An exposed phenylalanine marks this site on a heavy metal-binding domain-containing protein from Pseudomonadota. It sits among tyrosines on the target's strands, beside an acidic helix. The binder is an antibody Fv, and all its structures and binding effects here are computed, not measured.

Target: MNIITADTLPNNMRIKEIHGIIETTYPIEISKKGFIRGLVERNKNEHQEAYDNFVNSAKELGNGNTIYGVKISTAIGSFSNGTYLYITYYGTIATTEIIE

Starting Fv: VH: QVQLVQSGAEVRKPGASVKVSCKASGDTFSYYLISWVRQAPGQGLEWMGSILLGFGKTAYAQKFQGRVTITADESTSTAYMELSSLRSEDTAIYYCARGRVSFGGPPSWGKGTLVTVSS VL: DIQMTQSPSTLSASIGDRVTITCRASEGIINEFAWYQQKPGKAPKLLIYKASRLQSGAPSRFSGSGSGTDFTLTISSLQPDDFATYYCQQYVGFYSTFGGGTKLEIK

Computed backbone of the complex, before any changes:
Amino acid sequence: MNIITADTLPNNMRIKEIHGIIETTYPIEISKKGFIRGLVERNKNEHQEAYDNFVNSAKELGNGNTIYGVKISTAIGSFSNGTYLYITYYGTIATTEIIE
Amino acid sequence: QVQLVQSGAEVRKPGASVKVSCKASGDTFSYYLISWVRQAPGQGLEWMGSILLGFGKTAYAQKFQGRVTITADESTSTAYMELSSLRSEDTAIYYCARGRVSFGGPPSWGKGTLVTVSS
Amino acid sequence: DIQMTQSPSTLSASIGDRVTITCRASEGIINEFAWYQQKPGKAPKLLIYKASRLQSGAPSRFSGSGSGTDFTLTISSLQPDDFATYYCQQYVGFYSTFGGGTKLEIK
Repeated sequence: MNIITADTLPNNMRIKEIHGIIETTYPIEISKKGFIRGLVERNKNEHQEAYDNFVNSAKELGNGNTIYGVKISTAIGSFSNGTYLYITYYGTIATTEIIE
Repeated sequence: QVQLVQSGAEVRKPGASVKVSCKASGDTFSYYLISWVRQAPGQGLEWMGSILLGFGKTAYAQKFQGRVTITADESTSTAYMELSSLRSEDTAIYYCARGRVSFGGPPSWGKGTLVTVSS
Repeated sequence: DIQMTQSPSTLSASIGDRVTITCRASEGIINEFAWYQQKPGKAPKLLIYKASRLQSGAPSRFSGSGSGTDFTLTISSLQPDDFATYYCQQYVGFYSTFGGGTKLEIK
């Protein structure tokens, strides 16, 4: 699976078929009372979890080999059950091929 | 097309513990959220807790905090829910359900495991 | 906890009717919300996720709407297969609660 933030492909690749948009939003719980401890623990794997969730969700759809134009958006939500950092990945899923 | 196969019915006395298993057959097990939901006779659905596979993160409903433990063995594609200090009110069908965090509620459910708590 | 208040608890309707079932969250949520159908002796079946997205394989007569605190499940033309109990669910973060359920009965 090729993951590309650029809106265009490298010169040696072309789009064979566009399959649509993929979007995933992953919540990261922010500690309310353990701020110092939560700060240390939170930084270890948080962004990797969101990225892995995006890549594996795209693979489960099974209809493309590339996601291009990838963007990342974040938002914070506070609720009675916790405060969350939401990380959204989105992009265009497509089948691409190498140009000789 | 994952199938979630749950362990068989259990009978327990008050004060005992029970451990229910949920085996995923078919697809890969990693990066899914496994949730445990129970339903007492004639009652609604009650979320107990979840485990996020691959990262090992757990979340429990406050009502069950301290009595429920949710674990997973990724090598056997099996999740477990253990409920301790059983009471008659814990008589219910216990479902496991699997989905991805980003795709909302779980589309795949086990058939349920009846746990009966009686003296 | 975010509480979900589902109404009505029981609903009688005829084949062909347009049916609505509502669920209210105790605080504002955005779209971490789902609807399920359950028939006796069976596990729940996901119908709607992200408040308004139809699950693959669910009939197109089901639709979900709402955001914030008020959410609605609509069946545009009731079919015999639709007589069941319906549950709403919030899944904000890694936590969840279900509504009390709505039993949809044949009139």

Numbering is sequential along each chain. Binder residues carry VH or VL; all others are the target's. The baseline is the best design so far.

## Variant 1

VH takes K to R at position 57 and F to T at 103; VL takes E to L at 32. The originals respectively salt-bridge E49, rest against S57 and hydrogen-bond to Y86. Compared with the baseline, predicted affinity is about unchanged.

VH R57 pairs with E46 and E49, and VL L32 lies against Y86, but VH T103 loses contact and VH S102 loses hydrogen bonds. Gains and losses may cancel; the baseline stays.

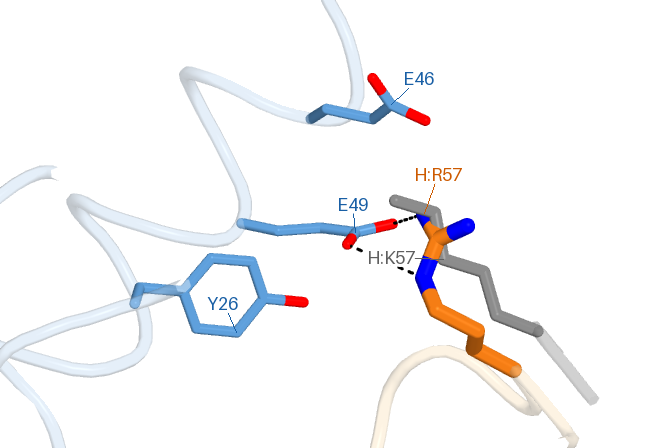
VH K to R at position 57 near E46 and E49, with the old side chain gray, the new orange and the target blue. Only one of the repeated predictions is pictured each time, with dashes for its possible hydrogen bonds; the text goes by what most predictions agree on, which may be fewer bonds.

## Variant 2

VH takes F to T at position 55, against E49. VL takes G to Y at 28 and G to L at 93, replacing glycines that graze the aromatic patch. The modelled grip becomes far looser.

VH T55 still meets E49, while VL Y28 finds no steady partner. VL L93 contacts P27, F79, Y84 and Y86, but neighbouring VL V92 loses its backbone hydrogen bond to N81. The added bulk may distort CDR-L3.

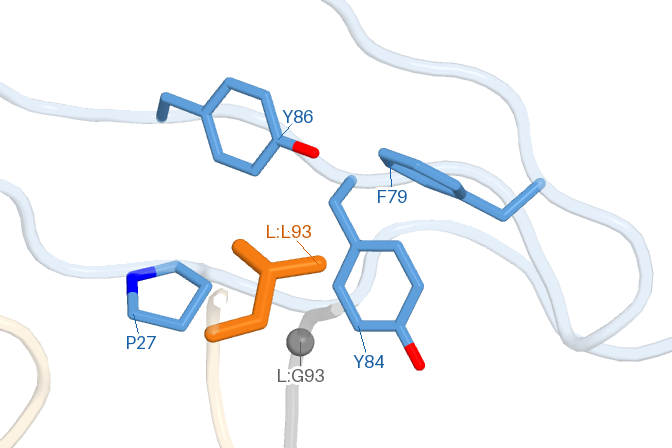
VL G to L at position 93, with P27, F79, Y84 and Y86.

## Variant 3

VH takes L to P at position 52, against Y26. VL takes I to P at 29, against F79; F to Q at 94, against Y26 and P27; and Y to I at 95, near N81. The predicted verdict is a large loss.

No reliable pose emerges, so contacts cannot explain it. Prolines could strain the loops while hydrophobic surface is stripped away.

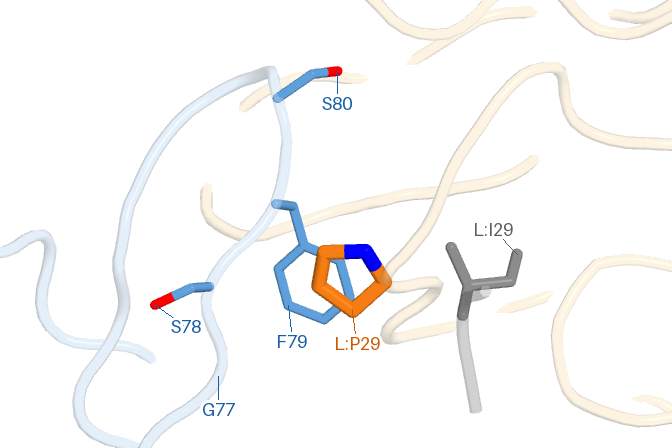
VL I to P at position 29, overlaid on the baseline pose near F79 and S80.

## Variant 4

VH takes L to I at position 52; VL takes I to T at 29 and E to L at 32. The originals touch Y26, F79 and Y86, respectively. By the model's reckoning, this variant binds about as well as the baseline, which stays.

Those contacts fade, but VL I30 and the VL G93 backbone engage Y86, perhaps compensating.

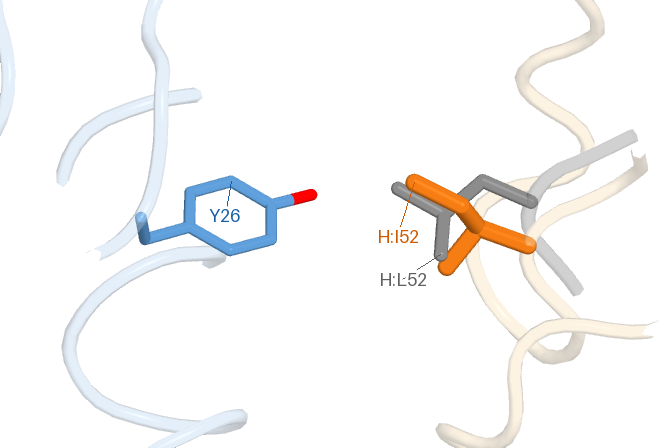
VH L to I at position 52, beside Y26.

## Variant 5

VH takes S to W at position 102, replacing a hydrogen-bond partner of N53 and the T25 backbone. VL takes E to M at 27 and I to L at 29, both against F79, and F to M at 94, against Y26 and P27. Binding is predicted to weaken sharply.

The pose is too uncertain to read. Tryptophan may overfill the serine's space, though any of these mutations could contribute.

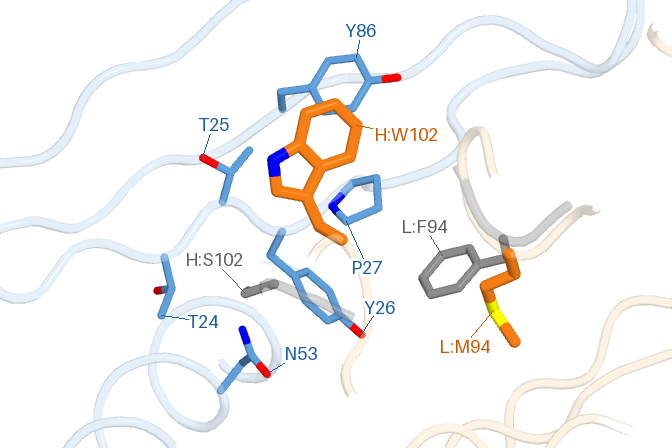
VH S to W at position 102 and VL F to M at 94, near T25, Y26, P27 and N53.

## Variant 6

VH takes F to S at position 103, against S57. VL takes E to P at 32, against Y86, and F to L at 94, against Y26 and P27. Predicted affinity falls below the baseline's.

None of the replacements holds a steady contact, and VH S102 loses its hydrogen bonds. Leucine probably cannot reproduce the ring's flat packing.

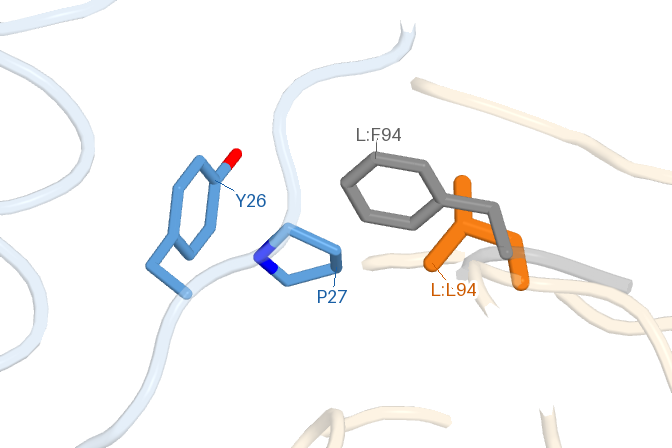
VL F to L at position 94, beside Y26 and P27.

## Variant 7

VH again takes K to R at position 57 and F to T at 103, with VL E to L at 32, altering partners of E49, S57 and Y86. VL also takes Y to F at 95, which grazes N81. The expected grip is about as tight as the baseline's, and nothing is carried forward.

VL F95 settles against N81, apparently adding little to variant 1.

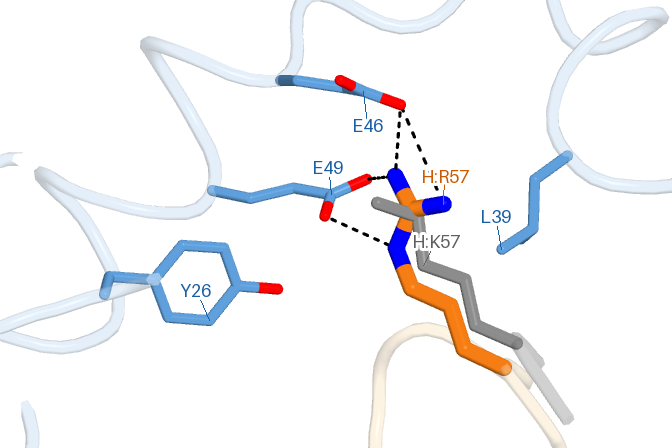
VH K to R at position 57, with L39, E46 and E49.

## Variant 8

VH takes S to M at position 102, against T24, T25 and N53. VL takes G to I at 93, F to M at 94 and Y to K at 95, a stretch facing Y26, P27 and Y84. The computed verdict is a large loss.

Without a dependable pose, we can only suspect crowding where small residues sat, along with lost aromatic packing.

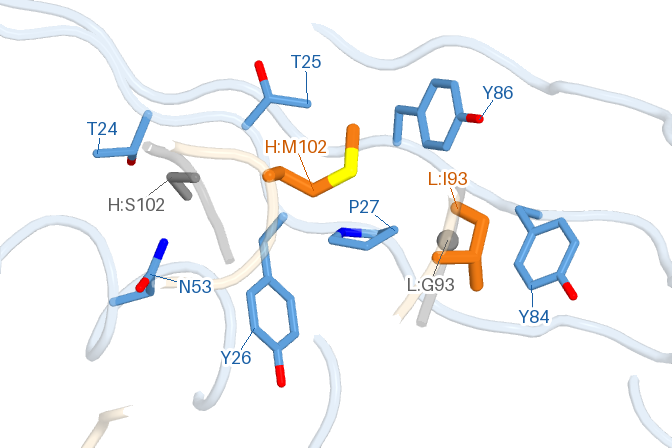
VH S to M at position 102 and VL G to I at 93, near T25, P27, N53 and Y86.

## Variant 9

VH takes Y to K at position 32, F to K at 55 and F to S at 103, replacing partners of E60, E49 and S57. The model rates this variant level with the baseline, which stays.

VH K32 salt-bridges E60, VH K55 lies against E49, and VH S103 loses contact. Lysines plausibly suit the acidic helix enough to offset the missing rings.

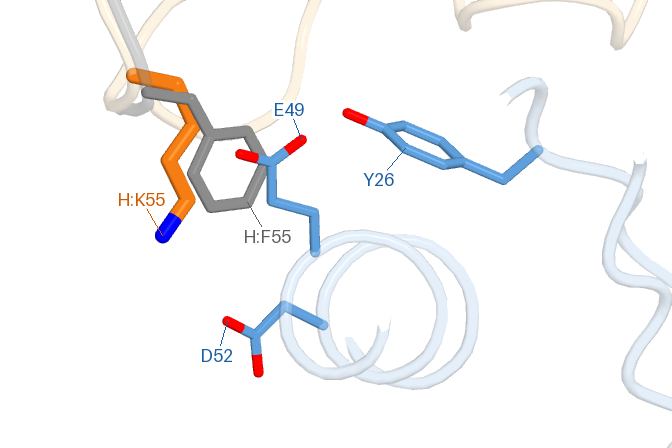
VH F to K at position 55, with Y26, E49 and D52.

## Variant 10

VH takes Y to L at position 31, against D52 and N56, and Y to Q at 32, which hydrogen-bonds to E60. VL takes Y to T at 95, near N81. Binding is predicted to weaken.

VH L31 keeps only D52, and VH Q32 scarcely reaches E60. Reduced coverage of the helix likely outweighs VL T95's new hydrogen bond to N81.

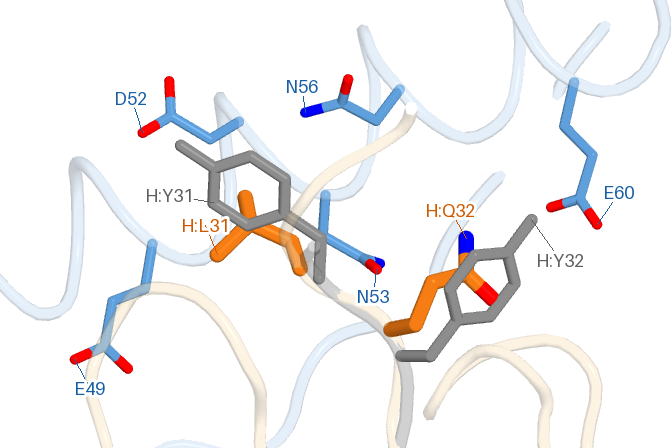
VH Y to L at position 31 and Y to Q at 32, near D52, N56 and E60.

## Variant 11

VH takes R to Y at position 100, which salt-bridges E60. VL takes E to S at 27 and I to L at 29, both against F79, and F to L at 94, against Y26 and P27. Relative to the baseline, computed affinity drops.

VH Y100 touches E60 without pairing charges. VL S27 keeps only S80, and both leucines largely disengage. The cost is probably shared.

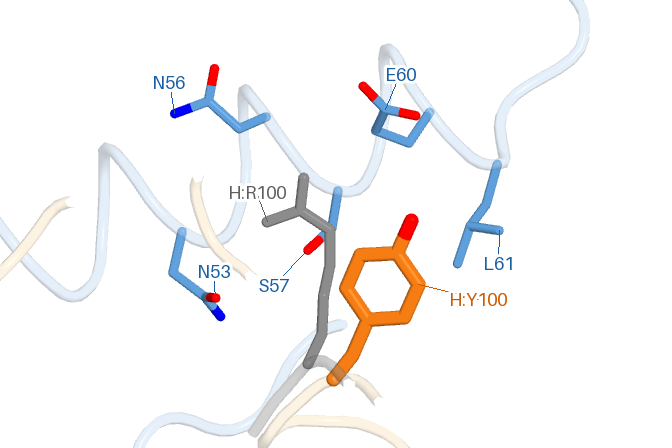
VH R to Y at position 100, with N56, S57 and E60.

## Variant 12

VH takes Y to H at positions 31 and 32 and F to Y at 103, along the helix from D52 to E60. VL takes E to L at 27, which hydrogen-bonds to S80. The modelled grip is far looser than the baseline's.

No trustworthy pose shows why, although leucine cannot supply glutamate's side-chain hydrogen bonds.

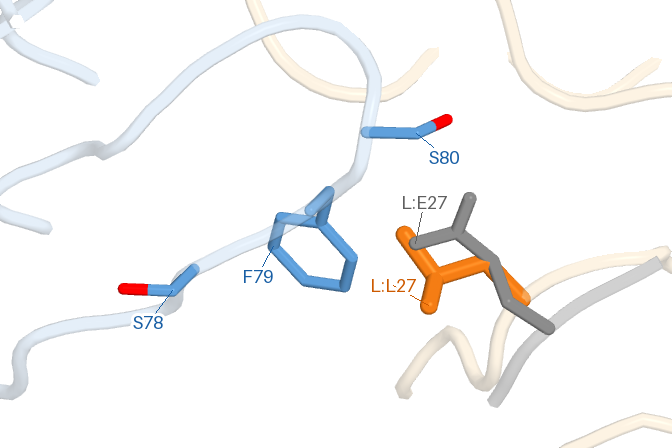
VL E to L at position 27, overlaid on the baseline pose near F79 and S80.

## Variant 13

VH takes T to S at position 28, L to P at 53 and T to I at 58, none previously in steady contact. VL takes E to Y at 32, against Y86. The predicted verdict is a gain, and this becomes the baseline.

VH S28 hydrogen-bonds to N56 and K59, while VL Y32 contacts F79 and Y86. VH I58 skims G38 and V40; VH P53 has no steady partner but might shape CDR-H2. Both polar and aromatic contacts could help, and no mutation is isolated.

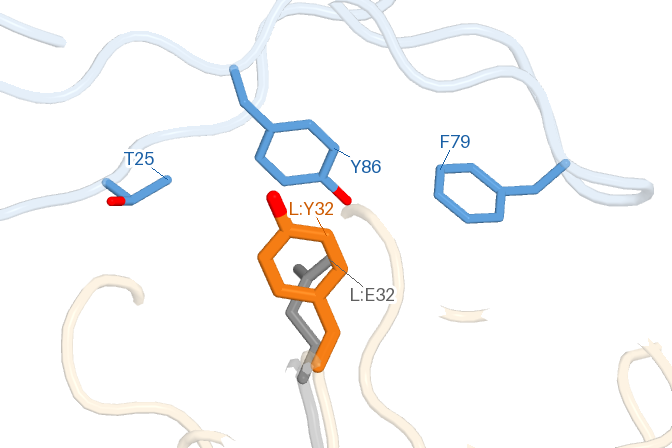
VL E to Y at position 32, with T25, F79 and Y86.

## Variant 14

VH takes S to Y at position 28, bonded to N56 and K59; F to T at 55, against Y26, E49 and D52; K to F at 57, paired with E46 and E49; and I to L at 58, near V40. The model finds a weaker binder than the new baseline.

VH Y28 trades hydrogen bonds for packing, VH T55 keeps only E49, and VH L58 loses touch. VH F57 cannot form salt bridges, a likely cost beside these glutamates.

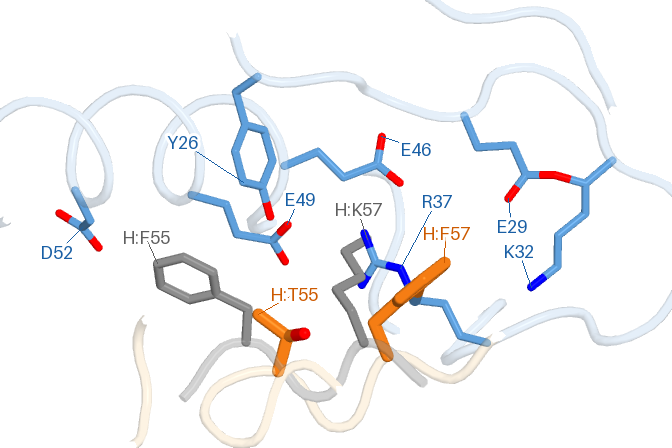
VH F to T at position 55 and K to F at 57, near Y26, E46, E49 and D52.

## Variant 15

VH takes P to A at position 106, which lacks steady contact. VL takes Y to H at 32, against F79 and Y86, and Y to F at 95, which grazes N81 and Y84. Binding is predicted to strengthen, and these mutations are kept.

VH A106 remains unengaged, and VL H32 hydrogen-bonds to Y86. VL F95 nestles against G34, R37, G38, L39 and N81, while CDR-H2 gains contacts with E41 and the R42 backbone. Losing the hydroxyl may let the ring bury, but variant 7 carries that mutation without predicted benefit, so context probably matters.

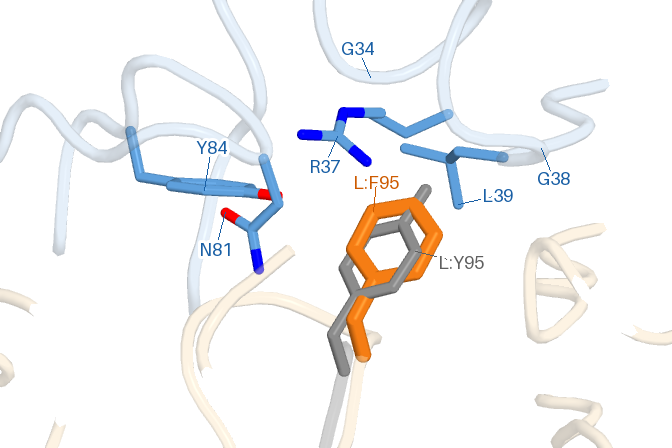
VL Y to F at position 95, with G34, R37, G38, L39 and N81.

## What the target wants

Variant 15, which includes the mutations of variant 13, is best overall and is predicted to bind far better than the start, with a moderately confident interface.

Final Fv: VH: QVQLVQSGAEVRKPGASVKVSCKASGDSFSYYLISWVRQAPGQGLEWMGSILPGFGKIAYAQKFQGRVTITADESTSTAYMELSSLRSEDTAIYYCARGRVSFGGAPSWGKGTLVTVSS VL: DIQMTQSPSTLSASIGDRVTITCRASEGIINHFAWYQQKPGKAPKLLIYKASRLQSGAPSRFSGSGSGTDFTLTISSLQPDDFATYYCQQYVGFFSTFGGGTKLEIK

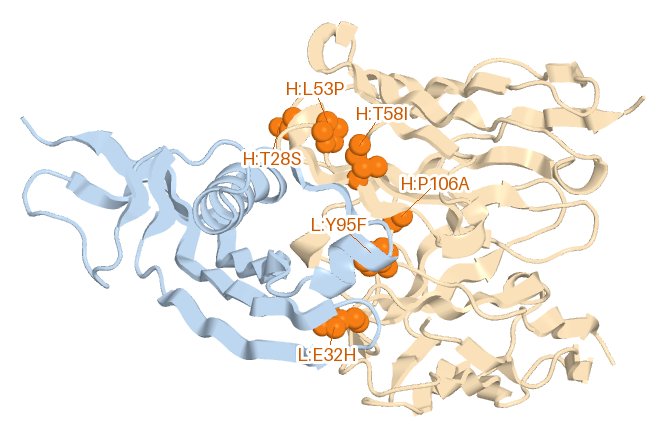
The final complex, with the target pale blue, the binder pale orange and mutated side chains as orange spheres.

Along the acidic helix, the predictions favor positive side chains at VH 57 and 100, tyrosine at VH 31, and a hydrogen-bond donor able to reach E60 at VH 32. The best design adds serine at VH 28 and pairs the backbone around CDR-H2 with G38, V40 and R42.

Over the aromatic strands, they favor phenylalanine at VL 94 against P27 and glutamate at VL 27 beside F79 and S80. In the final combination, VL H32 bonds to Y86 and VL F95 covers L39.

They disfavor variants that enlarge VH S102 or VL G93, replace VL F94, or remove the positive charges facing the helix. Because mutations always come in groups, each preference remains an inference.